The surface covered by this binder lies on an Lcl C-terminal domain-containing protein from Xanthomonadaceae. It takes in a short helix, several strands and the loops around them, and it mixes charged side chains with aromatic and aliphatic ones.

The target sequence was: MTTNTSRFTSTQAADGTVETNIDSTTGLQWAAKPLPERVTHQQAIDQCAALDLAGYSDWRLPTRAELLTLVDLTRYDPAIDVEAFPEIKGGWFWSSDLTAWSSASAWCVGFSYGGVSYDRRSSLGFALAVRRAGQ

The starting design, a 92-residue minibinder, was: EYYATITVVQKYKLPKGELTFGKFKGQAQFYDKDFDSIGEKVFEITAKTIEELIEKSKKEVAPYITKDTAIVDVAPMDEKGNPFLILMEIKR

This is the structural model for those sequences.
Amino acid sequence: MTTNTSRFTSTQAADGTVETNIDSTTGLQWAAKPLPERVTHQQAIDQCAALDLAGYSDWRLPTRAELLTLVDLTRYDPAIDVEAFPEIKGGWFWSSDLTAWSSASAWCVGFSYGGVSYDRRSSLGFALAVRRAGQ
Amino acid sequence: EYYATITVVQKYKLPKGELTFGKFKGQAQFYDKDFDSIGEKVFEITAKTIEELIEKSKKEVAPYITKDTAIVDVAPMDEKGNPFLILMEIKR
Repeated sequence: MTTNTSRFTSTQAADGTVETNIDSTTGLQWAAKPLPERVTHQQAIDQCAALDLAGYSDWRLPTRAELLTLVDLTRYDPAIDVEAFPEIKGGWFWSSDLTAWSSASAWCVGFSYGGVSYDRRSSLGFALAVRRAGQ
Repeated sequence: EYYATITVVQKYKLPKGELTFGKFKGQAQFYDKDFDSIGEKVFEITAKTIEELIEKSKKEVAPYITKDTAIVDVAPMDEKGNPFLILMEIKR
């Protein structure tokens, strides 16, 4: 099963490294690697939107729900498909969703155990870009 | 009309200890079929079991489900801030 009968179909960069993953269950396409540095929430938004990857330029910061679809409860530490996402680090990944009680805070998802938290948008967090596949 | 399936129910070790039943506060996010956010709702419930937590969380969000709602991401959090994550897919 070369594309695996599993959920993700990987695409490769010119050097053969995995570049994106297309998720058959959601119709989303994910960058295989997070942004290289932890960033503020606004930087996460801006840098995902500025990303030019795999010939696409419509990348964005995912919603909380989109990130949660990557949580794989059959795994632990990290609770994610490490074959599709080999460079997912411990820590919090920014979502585009703000808390209802403060626009200065945003929700984030962690893949160590599959959870949510929130933090001030001025804090540093990881970011993993997403787009709708087939656009 | 619609019905909802839960496509993700998290069972995991929590960094702040086990889930503490009792009062839960959280924020549900509502999305259309394209994962675009179309609303949110802060809620508070009490629950003594996982089953009760799921059922009461579904009741809290039900009045806010519209014809455009395809996904509801419900995140009740216990008094310590530990979440129990429920991803509802709205089927029509």

All structures here were computed, and each statement about binding is a prediction drawn from a modelled interface, with nothing measured. Every design was made from the current lead, initially the starting design, and compared with it. Changes always refer to binder residues.

The first design was Glu40Phe/Asp73Lys. Glu40, on binder strand 3, only grazed the target's Ala100, while Asp73, on strand 4, formed a salt bridge with the target's Arg64 and lay against Ala65. The variant's affinity was estimated to be lower than the current lead's. No reliable binding arrangement emerged. Lysine facing arginine would turn attraction into repulsion, although Glu40Phe may also have contributed.

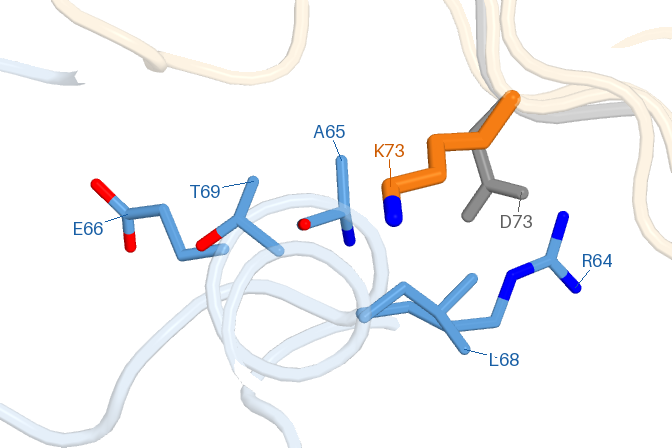
Asp73Lys, overlaid on the earlier pose, near the target's Arg64, Ala65 and Leu68, with the old side chain gray, the new one orange and target residues blue. These views use one predicted model apiece and draw its polar contacts as dashes; some don't hold up in repeat predictions, and the text doesn't count them.

Next came Tyr31Phe/Ala75Pro. Tyr31, on strand 2, rested against the target's Thr63 and Ala65 and hydrogen-bonded to Asp97; Ala75, on strand 4, brushed the target's Arg64 and Val116. This variant was predicted to bind less strongly than the current lead, and its placement was uncertain. Phenylalanine lacks tyrosine's hydroxyl and proline disrupts strands, so either could have been responsible.

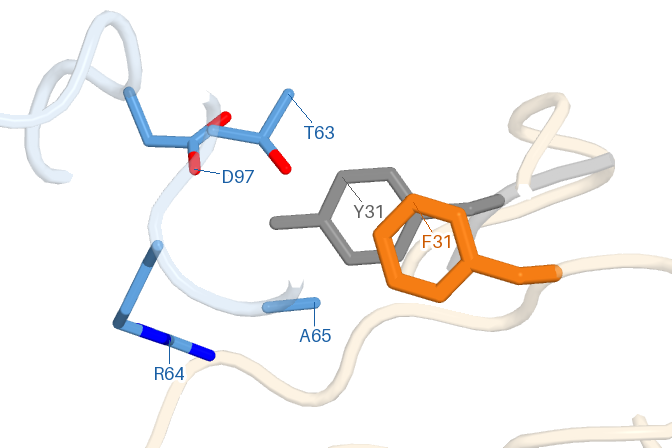
Tyr31Phe beside the target's Thr63, Ala65 and Asp97.

Lys13Glu reversed a charge on strand 1, where the lysine made slight contact with the target's Tyr113. The change pushed predicted binding downward. The model gave no dependable pose, and so faint an original contact does not explain why.

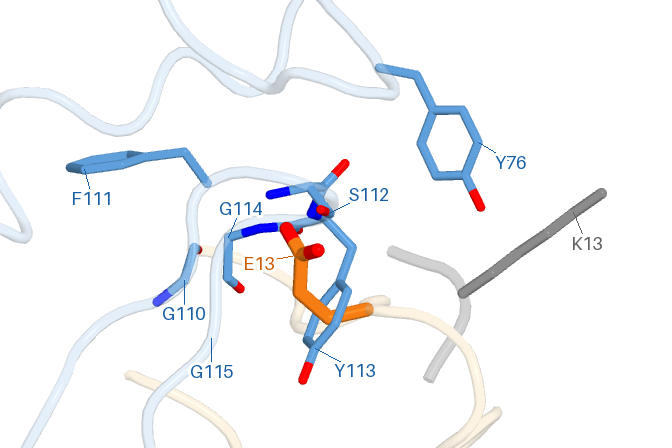
Lys13Glu, overlaid on the earlier pose, near the target's Tyr113, Gly114 and Gly115.

Tyr31Phe was then tried alone, at the tyrosine that met the target's Thr63, Ala65 and Asp97. Its computed effect was reduced engagement relative to the current lead, again without a trustworthy pose. Since only the hydroxyl had gone, the hydrogen bond to Asp97 probably mattered.

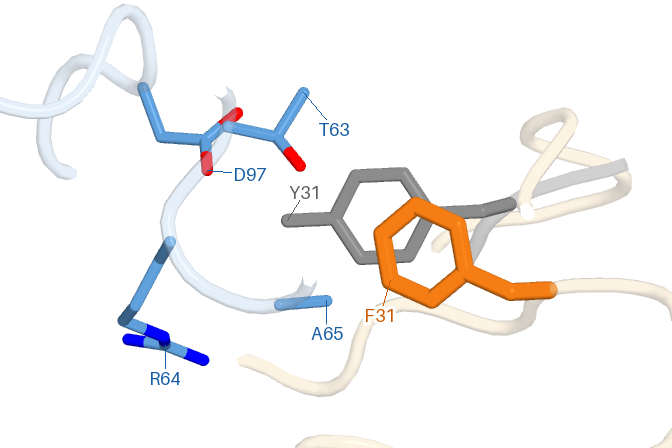
Tyr31Phe with the target's Thr63, Arg64, Ala65 and Asp97.

In Gly26Ala/Asp34Asn, the glycine on strand 2 had no lasting target contact, while the loop residue Asp34 lay against the target's Arg132 and hydrogen-bonded to it through the backbone. We would expect this variant to bind far more strongly, and it became the current lead. Ala26 made no steady contact, and Asn34 stayed against Arg132 without the hydrogen bond. The binder shifted, bringing its Ala75 onto the target's Trp107, Pro83 onto Ser117, and the Gly81 backbone into a hydrogen bond with Tyr118, while giving up some contact with the target's Ala65 and Val116. The new seating may explain the gain, but neither change can be credited alone.

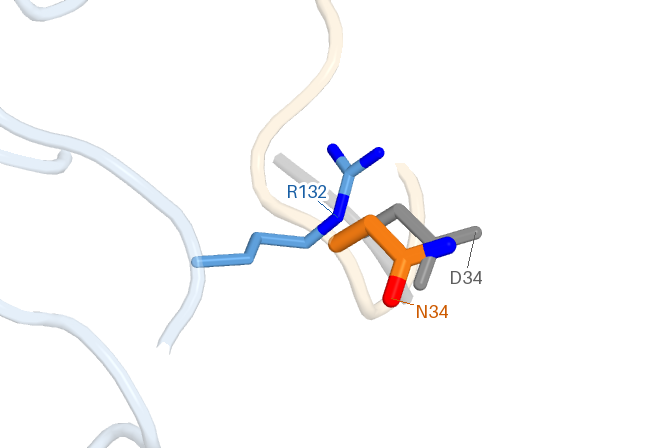
Asp34Asn next to the target's Arg132.

Val74Phe enlarged a strand 4 residue that just reached the target's Arg64. Affinity was estimated to fall below the current lead's. The phenylalanine touched Arg64 just as lightly, so the contacts offer no explanation.

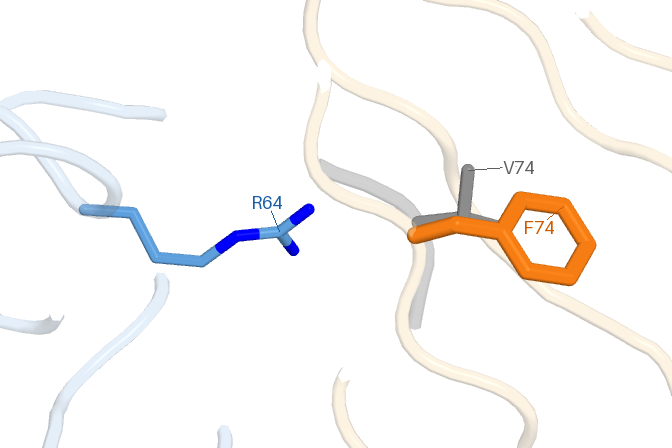
Val74Phe near the target's Arg64.

Gln27Ile/Asp73Leu/Gly81Ser altered three hydrogen-bonding positions. Gln27, on strand 2, bonded to the target's Arg64 and Trp107 and to the backbone of Leu98 and Ala100. Asp73 held its salt bridge to the target's Arg64, and Gly81, in a loop, bonded to the target's Tyr118. The variant was predicted to bind much less strongly than the current lead and could not be placed reliably. Isoleucine and leucine side chains form neither hydrogen bonds nor salt bridges, a likely cost here, though the individual effects were not separated.

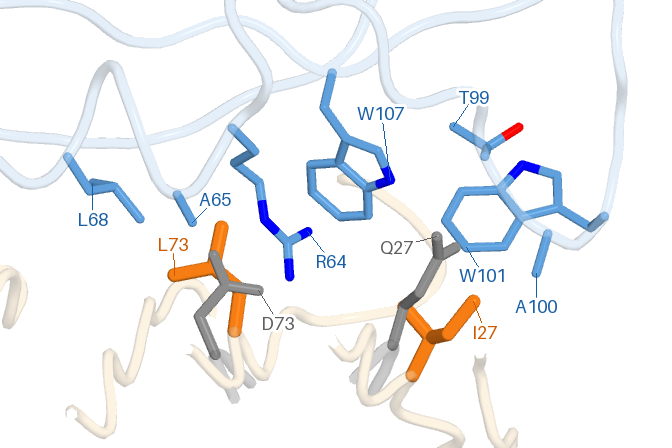
Gln27Ile and Asp73Leu, overlaid on the earlier pose, near the target's Arg64, Ala100 and Trp107.

Asn34Gln/Ala75Glu lengthened two side chains, one lying against the target's Arg132 and the other against its Trp107. Together they drove predicted binding sharply downward, leaving the pose unresolved. A charged glutamate might fit poorly where a methyl group had met the tryptophan, but the glutamine could share responsibility.

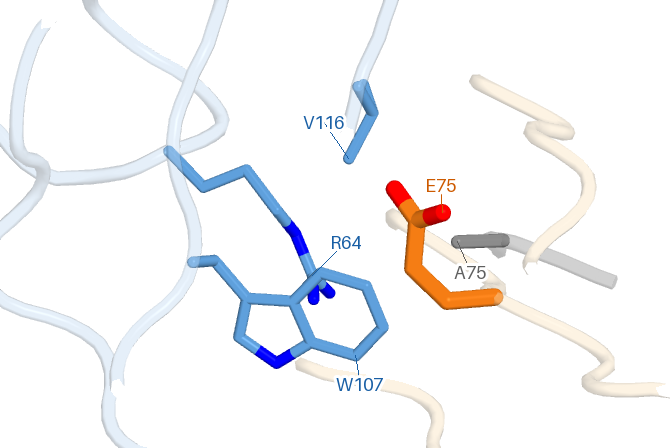
Ala75Glu among the target's Arg64, Trp107 and Val116.

Phe35Tyr added a hydroxyl to a loop residue nestled among the target's Thr26, Leu28, Ala65, Glu66 and Thr69. Modelled engagement was reduced relative to the current lead. Tyrosine kept these contacts except the one with Leu28, suggesting that a polar tip suited this hydrophobic corner less well.

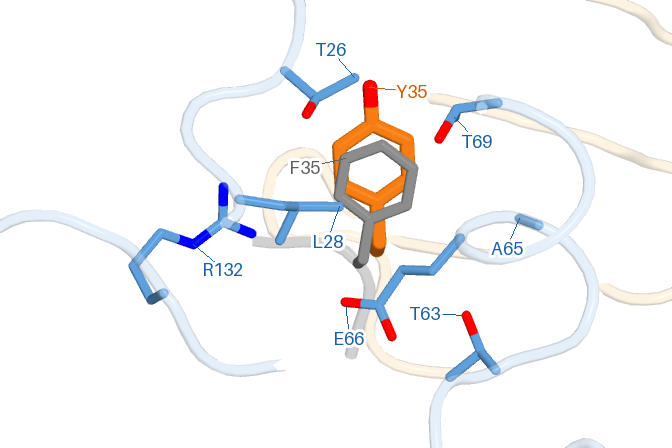
Phe35Tyr among the target's Thr26, Leu28, Ala65, Glu66 and Thr69.

Val9Ile/Tyr31Thr paired a strand 1 residue lacking steady target contact with the tyrosine, which now hydrogen-bonded to the target's Ala65 backbone as well as Asp97. We would expect binding far weaker than the current lead's. No convincing pose was found. Threonine has a hydroxyl but is probably too short to stand in for tyrosine; the part played by Val9Ile is unknown.

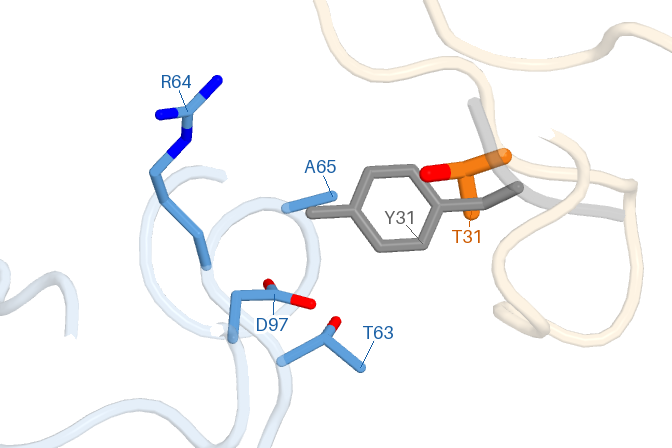
Tyr31Thr beside the target's Thr63, Ala65 and Asp97.

Phe84Ile changed a loop residue with no persistent target contact. The variant's affinity was estimated to be much higher, and it became the current lead. Ile84 also stayed clear of the target, but the binder's Met88 gained contact with the target's Thr69. The effect was presumably indirect, perhaps an adjustment of the neighbouring strand 5.

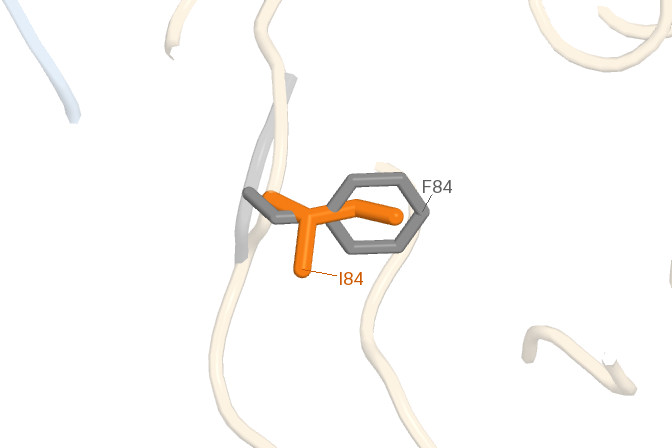
Phe84Ile, with no target residue close enough to be drawn.

Tyr31Phe was revisited in this background, where the tyrosine still touched the target's Thr63 and hydrogen-bonded to Ala65 and Asp97. The variant was predicted to bind far less strongly than the current lead. Once more it had no reliable pose, which reinforced the inference that the ring needed its hydroxyl.

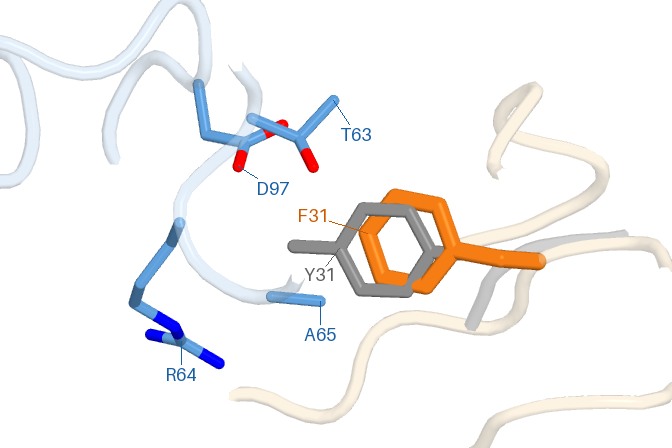
Tyr31Phe facing the target's Thr63, Ala65 and Asp97.

Ala4Gly/Pro83Ala trimmed two loop residues. Ala4 had no steady target contact, whereas Pro83 lay against the target's Trp107, Val116, Ser117 and Tyr118. The pair pushed predicted binding steeply downward. Ala83 only skimmed Val116, and the binder moved: its Gln10 lost the target's Gly115 and Val116, and its Met77 traded the target's Trp101 for Trp107. Lost proline packing may have contributed in this pose, as might a more flexible backbone at Gly4.

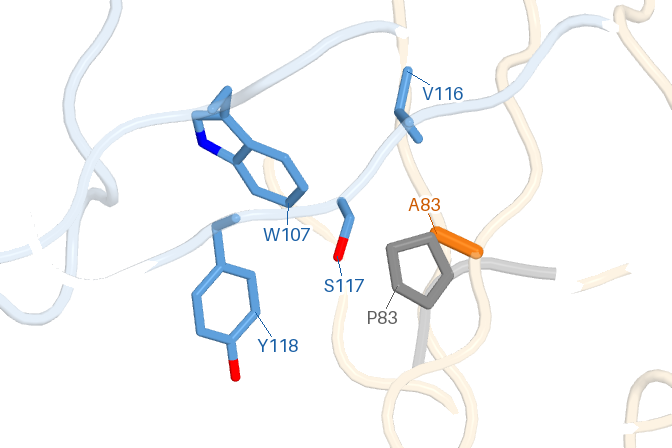
Pro83Ala near the target's Trp107, Val116, Ser117 and Tyr118.

Ala75Leu enlarged the strand 4 side chain that rested on the target's Trp107. Computed engagement was greatly reduced relative to the current lead, and the binder's position became uncertain. Leucine is hydrophobic like alanine, so size was the likely problem, which would also fit the earlier glutamate result.

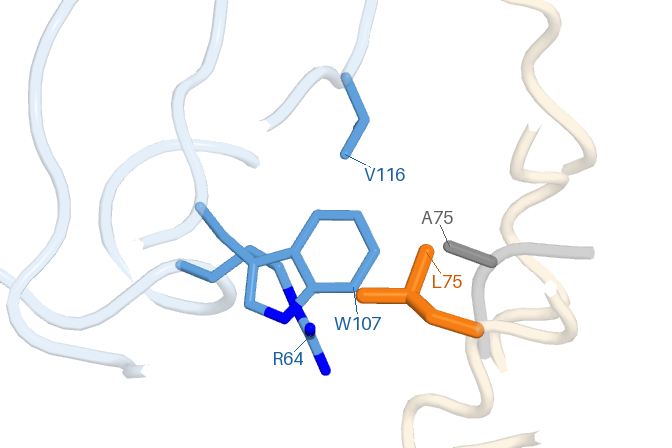
Ala75Leu among the target's Arg64, Trp107 and Val116.

Tyr31Trp/Phe35Glu/Asp73Gln replaced the tyrosine bonded to the target's Asp97, the phenylalanine beside its Leu28 and Glu66, and the aspartate paired with its Arg64. We would expect much weaker binding than the current lead's. No credible pose remained. Tryptophan lacks the hydroxyl, glutamate would bring like charge near Glu66, and glutamine cannot form a salt bridge, so any of them could have hurt.

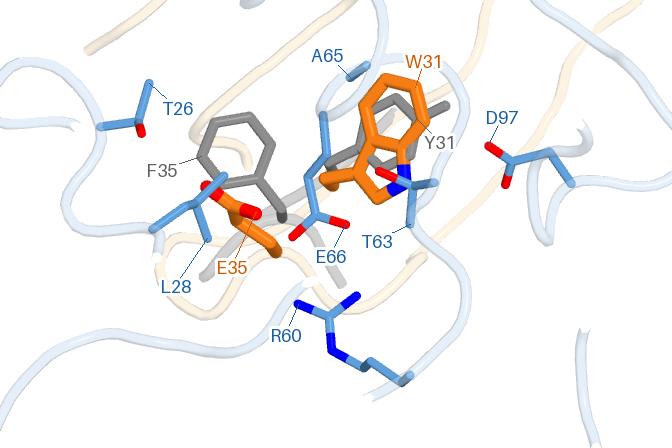
Phe35Glu and Tyr31Trp, overlaid on the earlier pose, near the target's Leu28, Glu66 and Asp97.

Lys13Ala/Ser37Lys/Ile86Val followed. Lys13 now had no steady target contact, the loop residue Ser37 grazed the target's Asp97, and Ile86, on strand 5, sat against the target's Leu68 and Val116. Affinity was estimated to be far lower than the current lead's. Ala13 and Val86 made no lasting contact, and Lys37 hardly reached Asp97. The pose shifted, and the binder's Gln10 and Tyr31 lost hydrogen bonds to the target backbone. Shortening Ile86 plausibly removed useful hydrophobic contact, though that change was not tested alone.

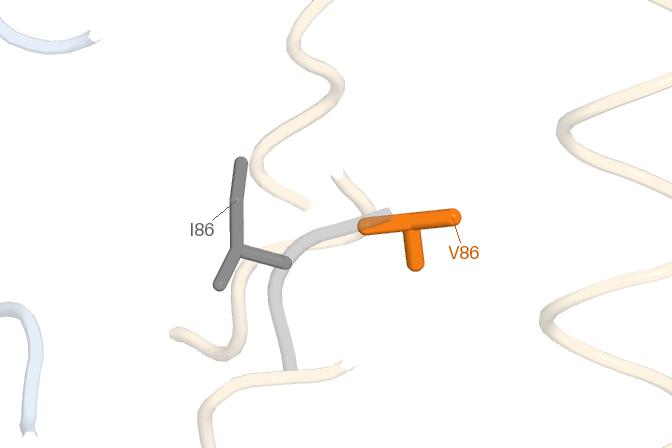
Ile86Val, with the earlier binder overlaid on the new pose and no target residue close enough to be drawn.

Lys13Ala/Ser37Lys/Pro83Ala combined the same changes at the uncontacted Lys13 and at Ser37, near the target's Asp97, with removal of the proline lying against the target's Trp107, Val116, Ser117 and Tyr118. This variant was predicted to bind more strongly and became the current lead. In a shifted pose, Ala13 settled against the target's Gly115 and Val116, Lys37 formed a salt bridge with Asp97, and Ala83 kept Trp107. The binder's Lys11 gained the target's Leu68 and Thr69, albeit near the like-charged Arg7, while its Gln10 lost contacts. All three changes had appeared in designs predicted to be weaker, so their value seems to have depended on the combination and the pose.

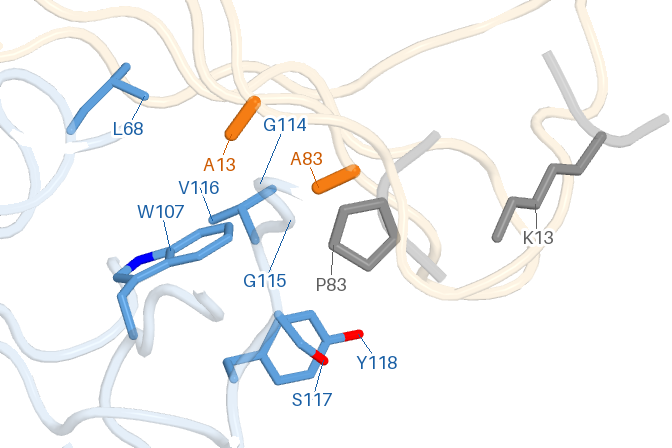
Pro83Ala and Lys13Ala near the target's Trp107, Gly115 and Val116.

Leu85Phe enlarged a strand 5 residue touching the target's Arg64, Leu68 and Val116. It pushed predicted binding far downward. The ring kept those partners and added the target's Trp107 and Val109, but the binder's Ala13 lost Val116, Lys37 lost its salt bridge, and Gly81 lost its hydrogen bond to Tyr118. The extra bulk probably gained local contact at the expense of the wider fit.

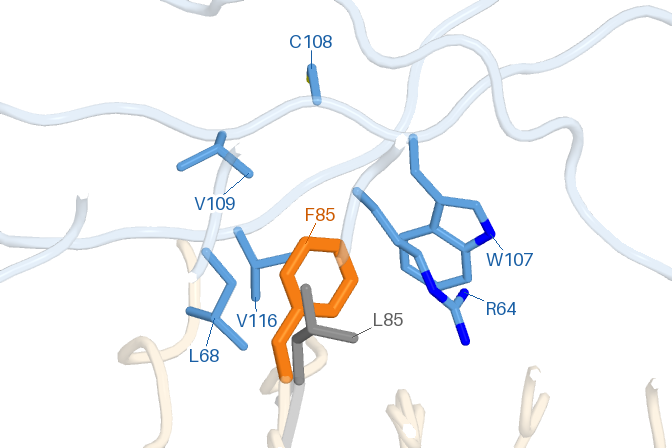
Leu85Phe among the target's Arg64, Leu68, Trp107, Val109 and Val116.

The best design overall therefore carried Lys13Ala/Gly26Ala/Asp34Asn/Ser37Lys/Pro83Ala/Phe84Ile. It was predicted to bind far more strongly than the starting design, and its interface was modelled with confidence.

Its sequence was: EYYATITVVQKYALPKGELTFGKFKAQAQFYDKNFDKIGEKVFEITAKTIEELIEKSKKEVAPYITKDTAIVDVAPMDEKGNAILILMEIKR

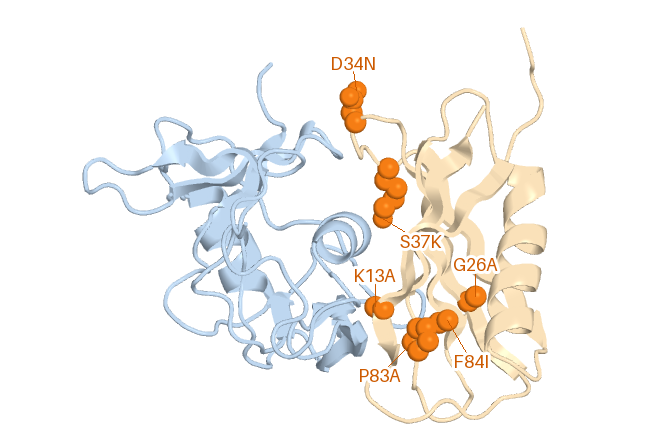
The final complex, with the target pale blue, the binder pale orange and the side chains that differ from the start as orange spheres.

Against this target, the predictions favored polar partners for the charged residues. The target's Arg64 was met by the binder's Asp73 and Gln27, its Asp97 by Gln29 and Lys37, and its Arg132 by Asp36 and the backbone of Asn34. Every design that replaced Asp73 or Gln27 was predicted to be weaker, although always with other changes present. Tyrosine was consistently preferred at binder position 31, even though in the final model it lay against the target's Thr63 and Ala65 without its earlier hydrogen bonds.

Elsewhere the predictions favored nonpolar side chains of closely matched size: phenylalanine at binder position 35 beside the target's Leu28, alanine at 75 against its Trp107, and leucine at 85 against its Leu68 and Val116. In the final pose, a small residue at binder position 13 accompanied backbone hydrogen bonds from Leu14 to the target's Gly114 and Val116. The models argued against extra bulk at binder positions 74, 75 and 85, a hydroxyl at 35, glutamate at 13, and loss of the hydroxyl at 31. They also rewarded isoleucine at 84, which had no steady contact itself, so positions just outside the interface deserve attention too.